# Designing a minibinder against a ribbon-helix-helix domain-containing protein

This site on a ribbon-helix-helix domain-containing protein mixes aromatic and aliphatic side chains with charged ones. The chemical problem is to cover the greasy surface without stranding the charges away from both water and a partner. The starting minibinder, 86 residues long, meets it with two helices. All structures and binding effects reported here come from prediction, not measurement.

Target sequence: MCKLFIKADPALWESHTRSLRIDGMVTSVRLENFFWTTLDEIARRDSMNSVQLIAKLYNESIDAGHDLGNFTSFLRVCCGRYLALQLSGDIPARADIPIAALDADSILDAEKVNYH

Starting binder: GERARRLLEKLDEVFEAFDRFKEAAGDDPEARAAVSELWAKLLVVLVEAYKLFMKGDDREMYALLDKRESEIRSEAEKVKERKKKQ

Replacements are always in the binder, and the residues they touch belong to the target. Each mutant is built on and compared with the running best, initially the starting binder.

## Glutamate 9 to histidine, phenylalanine 15 to arginine, aspartate 19 to tyrosine, glutamate 37 to glutamine

In the binder's first helix, Glu9 grazes Asn70, Phe15 rests against Glu32, Phe35 and Arg76, and Asp19 pairs with Arg30. Glu37, in the second, has no lasting contact. The combination is predicted to be a strongly affinity-reducing change. No reliable pose emerges. Losing an aromatic ring and a salt bridge could both matter, but neither is tested alone.

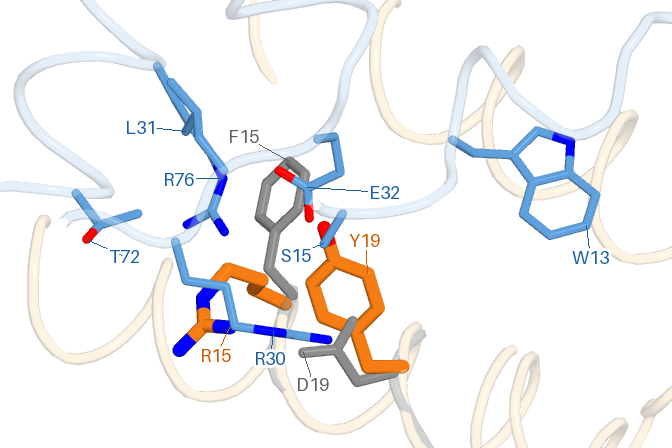
Phenylalanine 15 to arginine and aspartate 19 to tyrosine, overlaid on the earlier pose near target Arg30, Glu32 and Arg76, with old side chains gray, new ones orange and target residues blue. Each close-up shows one of several predicted models, with close polar atoms joined by dashes; the text counts only contacts that most of the models share.

## Glutamate 9 to asparagine, phenylalanine 15 to asparagine, glutamate 37 to tyrosine, methionine 54 to lysine

Three of these positions recur, and Met54, late in the second helix, lies against Tyr115. With the running best as the baseline, this set sharply lowers predicted affinity. The pose is again unresolved. Polar groups replace two hydrophobic contact residues, a plausible cause.

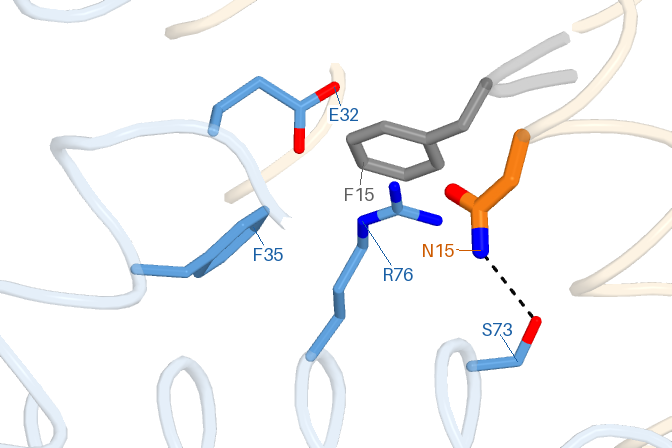
Phenylalanine 15 to asparagine, near target Glu32, Phe35 and Arg76.

## Leucine 43 to valine

Leu43, midway along the second helix, touches Phe34 and Phe35. The mutant's predicted affinity roughly matches the running best, and it is not kept. Valine retains only Phe34, while binder Leu46 gains Gly80 and Val47 gains Leu83 and Ala84, perhaps compensating for the shorter side chain.

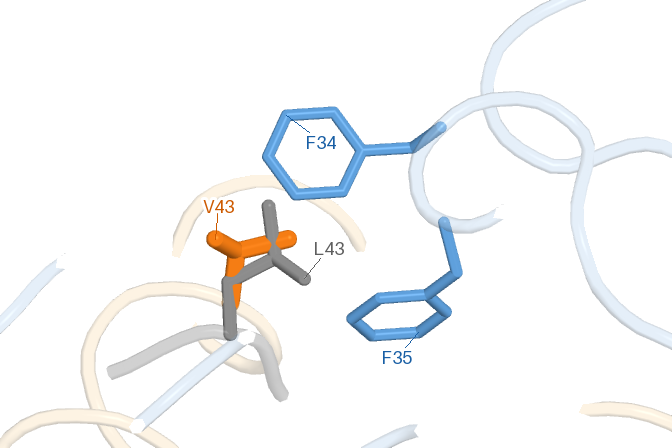
Leucine 43 to valine, beside target Phe34 and Phe35.

## Leucine 8 to phenylalanine, phenylalanine 15 to valine, alanine 33 to glutamate, glutamate 37 to tyrosine

Leu8, in the first helix, contacts Asn70, Ser73 and Phe74, and Ala33, in the second, brushes Ile6. Phe15 and Glu37 sit as before. The thing to know about this set is that it weakens the modelled interaction. Phe8 adds Leu68 and Val77, and Glu33 pairs with Lys7. However, Val15 keeps only Arg76, and binder Asp12 loses a hydrogen bond to Ser73 and its salt bridge to Arg76. These losses may outweigh the gains.

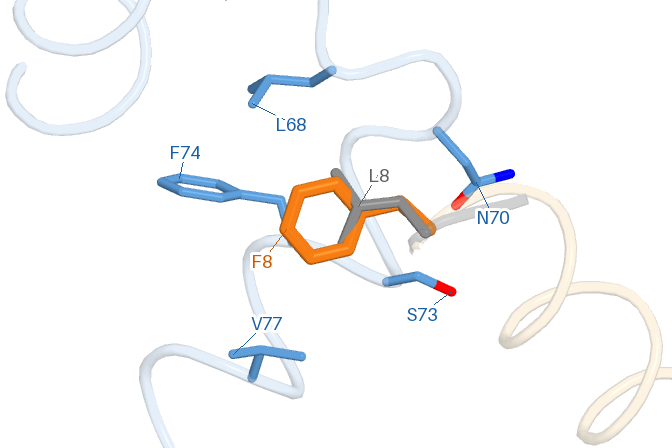
Leucine 8 to phenylalanine, among target Leu68, Asn70, Ser73, Phe74 and Val77.

## Glutamate 9 to leucine, leucine 11 to methionine, lysine 22 to arginine, serine 36 to phenylalanine

Along the first helix, Glu9 grazes Asn70, Leu11 skims Ser73 and Val77, and Lys22 lies against Trp13 and hydrogen-bonds to its backbone. Ser36, in the second, bonds to the Phe5 backbone. It would seem that this set leaves predicted affinity much lower. Arg22 loses its hydrogen bond and sits near the like-charged Arg30. Phe36 trades its bond for packing against Phe5, Ala8 and Trp13, and binder Asp12 loses the same two links again. Polar pairing probably suffers overall.

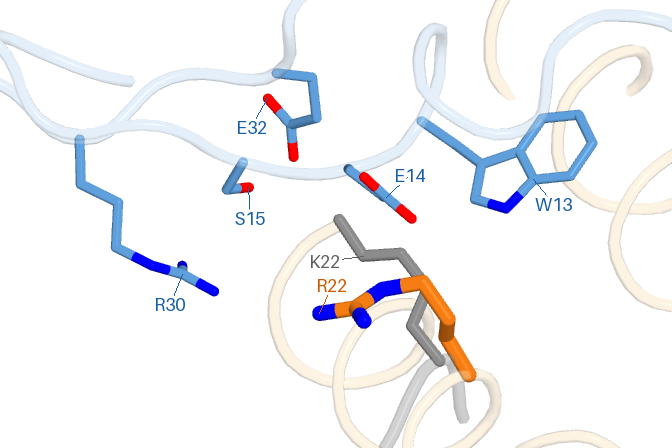
Lysine 22 to arginine, near target Trp13, Arg30 and Glu32.

## Glycine 1 to tyrosine

Gly1, at the binder's tip, only brushes His66. The mutant probably binds worse, according to the prediction. Tyrosine finds no stable partner. Binder Arg32 and Ser36 gain Trp13 while Lys55 leaves Tyr115, which does not clearly explain the decline.

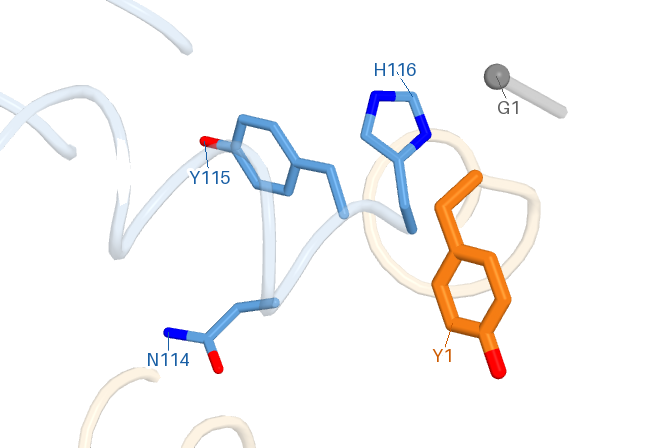
Glycine 1 to tyrosine, with target Asn114, Tyr115 and His116.

## Lysine 55 to glycine

Lys55, late in the second helix, leans on Tyr115. For the binder in complex with the target, this is predicted to be an affinity-enhancing change, and it becomes the running best. Glycine makes no lasting contact, but the pose shifts. Binder Ala4 reaches Leu108, and Arg32 and Ser36 engage Trp13, while Asp12 loses its Arg76 salt bridge and Lys51 leaves Tyr115. Removing the long side chain may let the helices settle more favorably.

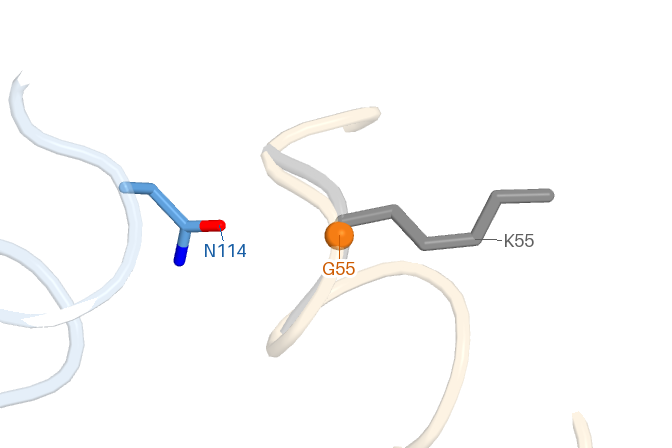
Lysine 55 to glycine, with the old binder overlaid on the new pose near target Asn114.

## Tyrosine 50 to tryptophan

Tyr50, in the second helix, touches Arg81 and Ala84 and hydrogen-bonds to Arg81. The replacement keeps predicted affinity near baseline and is set aside. Tryptophan contacts Val77, Arg81 and Ile107 without that bond, so broader packing may offset the polar loss.

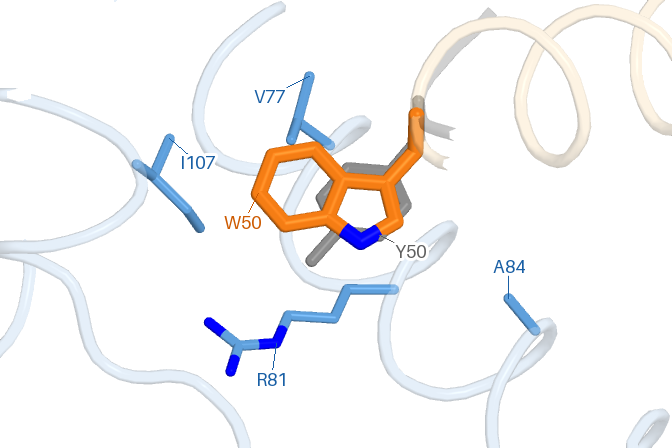
Tyrosine 50 to tryptophan, among target Val77, Arg81, Ala84 and Ile107.

## Arginine 3 to leucine, glutamate 9 to lysine, serine 36 to asparagine, leucine 43 to phenylalanine

Arg3, early in the first helix, contacts Glu111, and Glu9 grazes Asn70. Ser36 now hydrogen-bonds to Trp13 and the Ala8 backbone, and Leu43 touches Phe34 and Phe35. Predicted affinity decreases greatly relative to the running best. Asn36 adds a bond to the Ile6 backbone, but Leu3 lets go of Glu111 and Phe43 exchanges Phe35 for Leu83. The pose shifts and binder Ala4 loses Leu108. Extra bulk at 43 might contribute, though it is not isolated.

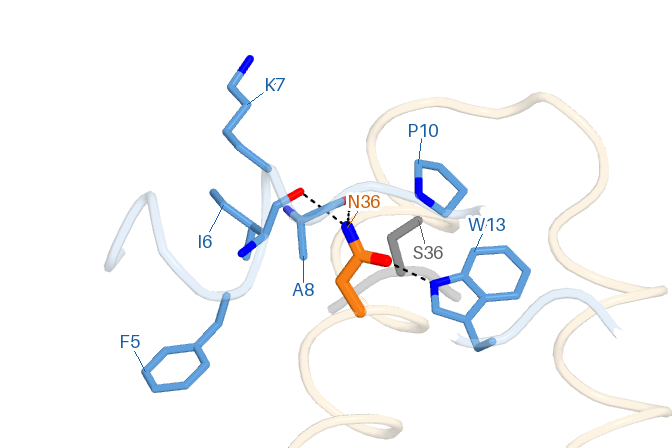
Serine 36 to asparagine, near target Ile6, Ala8 and Trp13.

## Glycine 1 to lysine, glutamate 9 to serine, leucine 11 to glutamine, tryptophan 39 to isoleucine

Gly1, Glu9 and Leu11 make only glancing contacts. Trp39, in the second helix, nestles among Ala8, Leu12, Trp13, Glu32, Phe34 and Phe35. This set severely weakens the modelled interaction, and no dependable pose remains. The likeliest cause is that isoleucine cannot fill the space of the broad indole ring, though the other replacements may contribute.

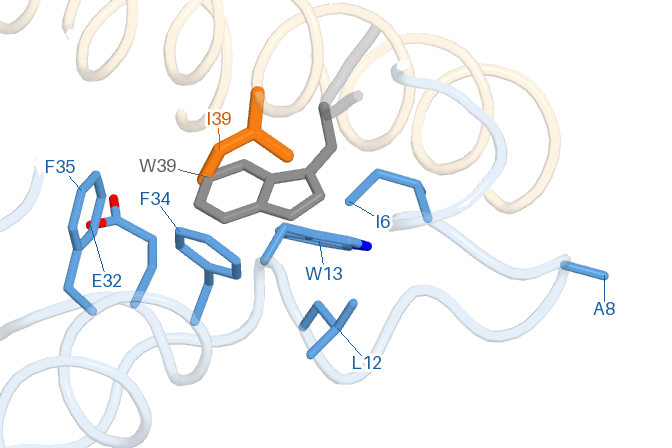
Tryptophan 39 to isoleucine, among target Leu12, Trp13, Phe34 and Phe35.

## Aspartate 28 to asparagine, alanine 33 to glutamate, serine 36 to threonine, leucine 43 to valine

Asp28, in the loop between the helices, and Ala33 have no persistent contacts. Ser36 bonds to Ala8 and Trp13, and Leu43 meets Phe34 and Phe35. It would seem that these replacements leave predicted affinity higher, and all four enter the running best. Thr36 keeps the Trp13 bond and packs against Ala8, Val43 touches Ile6 and Phe34, and binder Lys22 gains a salt bridge with Glu32. Asn28 and Glu33 remain unengaged. A snugger fit is plausible, but no single replacement earns the credit, and valine alone was neutral earlier.

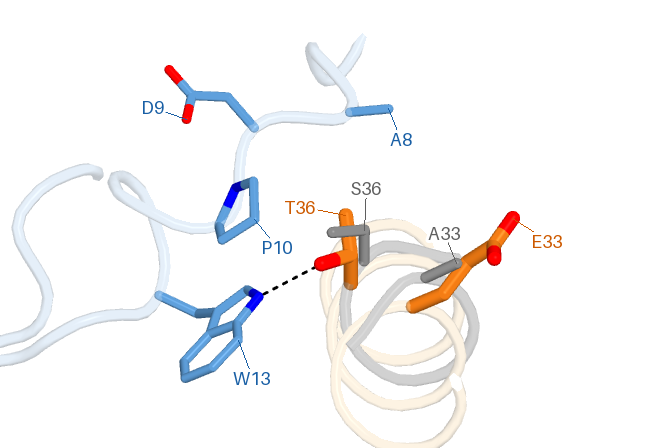
Serine 36 to threonine and alanine 33 to glutamate, near target Ala8, Pro10 and Trp13.

## Glycine 1 to isoleucine

Gly1 now has no regular partner. This mutant is predicted to bind worse. Isoleucine merely brushes His66, so contacts offer little explanation, although tyrosine also fared poorly here.

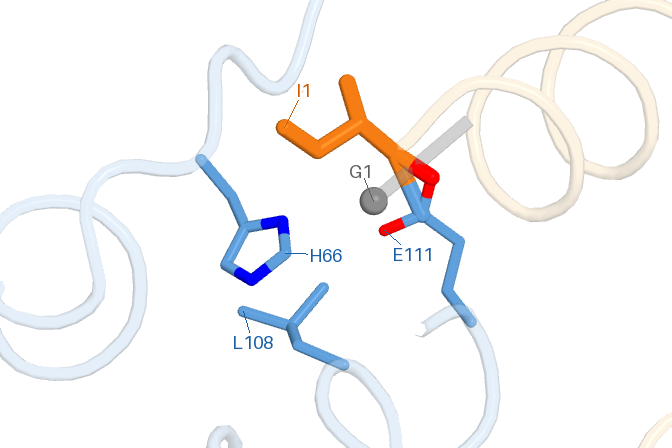
Glycine 1 to isoleucine, near target His66, Leu108 and Glu111.

## Arginine 5 to tyrosine

Arg5, in the first helix, skims His66 and Asn70. Tyrosine is predicted to be an affinity-neutral change and is not adopted. It grazes Asp67 and Asn70, and binder Asp12 loses its bond to Asn70 at no evident cost.

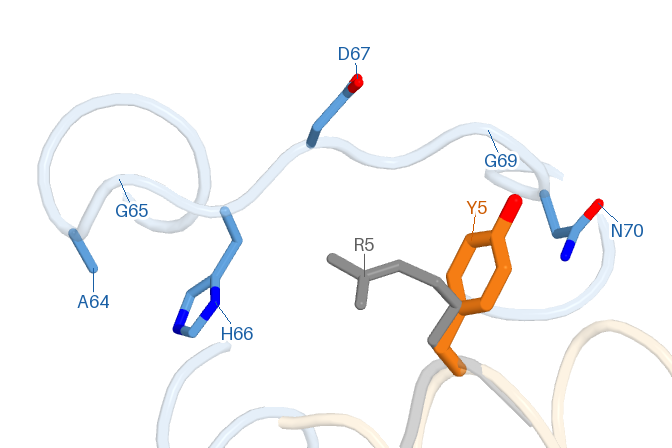
Arginine 5 to tyrosine, near target His66, Asp67 and Asn70.

## Arginine 5 to leucine

The same lightly engaged arginine is replaced. Leucine keeps predicted affinity around baseline, and the running best stands. It only brushes Asp67, suggesting that this peripheral position is indifferent to these changes in charge and shape.

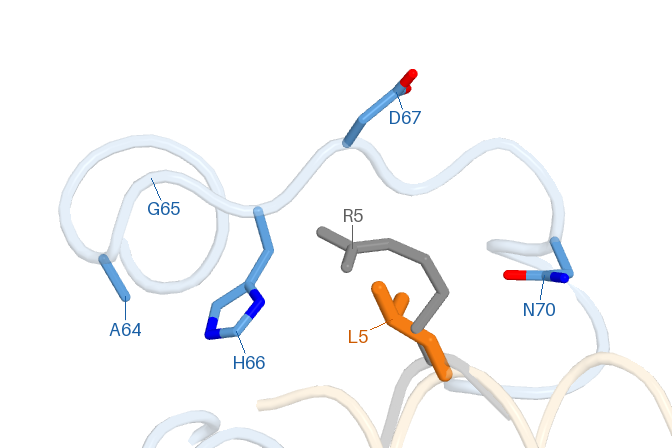
Arginine 5 to leucine, near target His66, Asp67 and Asn70.

## Glutamate 9 to serine, leucine 46 to isoleucine, lysine 51 to glutamine, phenylalanine 53 to tryptophan

Glu9 grazes Asn70. In the second helix, Leu46 fits against Phe35, Arg76, Val77 and Gly80, Lys51 against Ala84, and Phe53 against Ile107 and Ala110. Computed affinity decreases relative to the running best. Gln51 retains Ala84, but Ile46 and Trp53 make only faint contacts. Shape probably matters here as well as hydrophobicity.

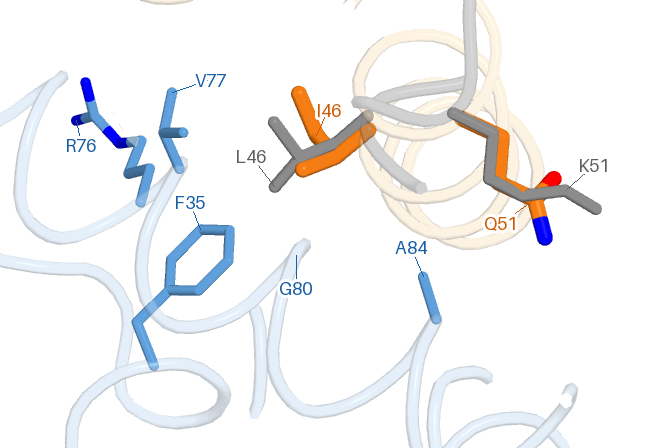
Leucine 46 to isoleucine and lysine 51 to glutamine, near target Phe35, Arg76, Gly80 and Ala84.

## Glycine 1 to aspartate, arginine 3 to aspartate, valine 47 to threonine, tyrosine 50 to aspartate

Gly1 is unengaged and Arg3 rests on Glu111. In the second helix, Val47 contacts Leu4, Leu83 and Ala84, and Tyr50 contacts Arg81 and Ala84. This set weakens the predicted interaction. Asp50 forms a salt bridge with Arg81 but loses Ala84, Thr47 keeps only Leu83, and Asp3 leaves Glu111. The new ion pair apparently cannot repay the lost packing.

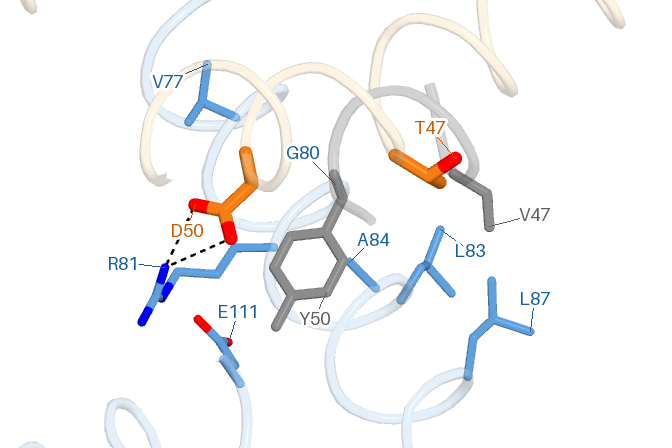
Valine 47 to threonine and tyrosine 50 to aspartate, near target Arg81, Leu83 and Ala84.

## The resulting binder

The overall best carries lysine 55 to glycine, aspartate 28 to asparagine, alanine 33 to glutamate, serine 36 to threonine and leucine 43 to valine. It is predicted to bind far better than the start, with a confidently modelled interface.

Final binder: GERARRLLEKLDEVFEAFDRFKEAAGDNPEAREAVTELWAKLVVVLVEAYKLFMGGDDREMYALLDKRESEIRSEAEKVKERKKKQ

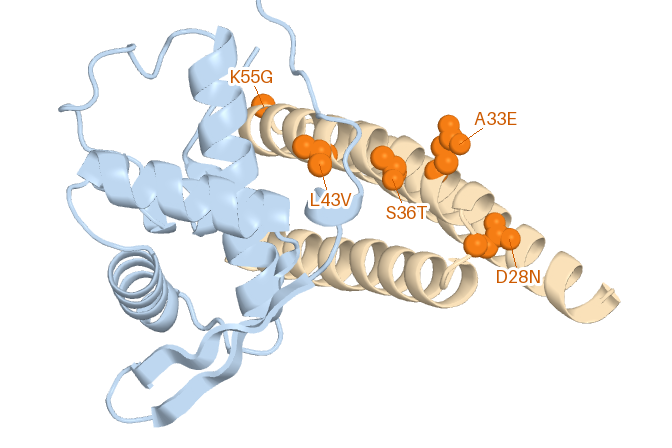
The final complex, with the target pale blue, the binder pale orange and side chains that differ from the start as orange spheres.

## What the target wants

The predictions favor large aromatics at binder positions 15 and 39, against the patch around target Phe35. Beside them, Val43, Leu46, Val47 and Phe53 supply hydrophobic packing, and position 50 accepts tyrosine or tryptophan against target Arg81.

Polar links complete the modelled interface: binder Asp12 with Asn70 and Ser73, Asp19 with Arg30, Lys22 with Glu32, and Thr36 with Trp13. Glycine is favored over lysine at 55, while position 5 is tolerant.

The predictions discourage bulk at position 1, smaller or polar residues at 15 and 39, and trading packing for polarity at 47 and 50. Except at position 1, these cautions come from combined replacements and are less certain.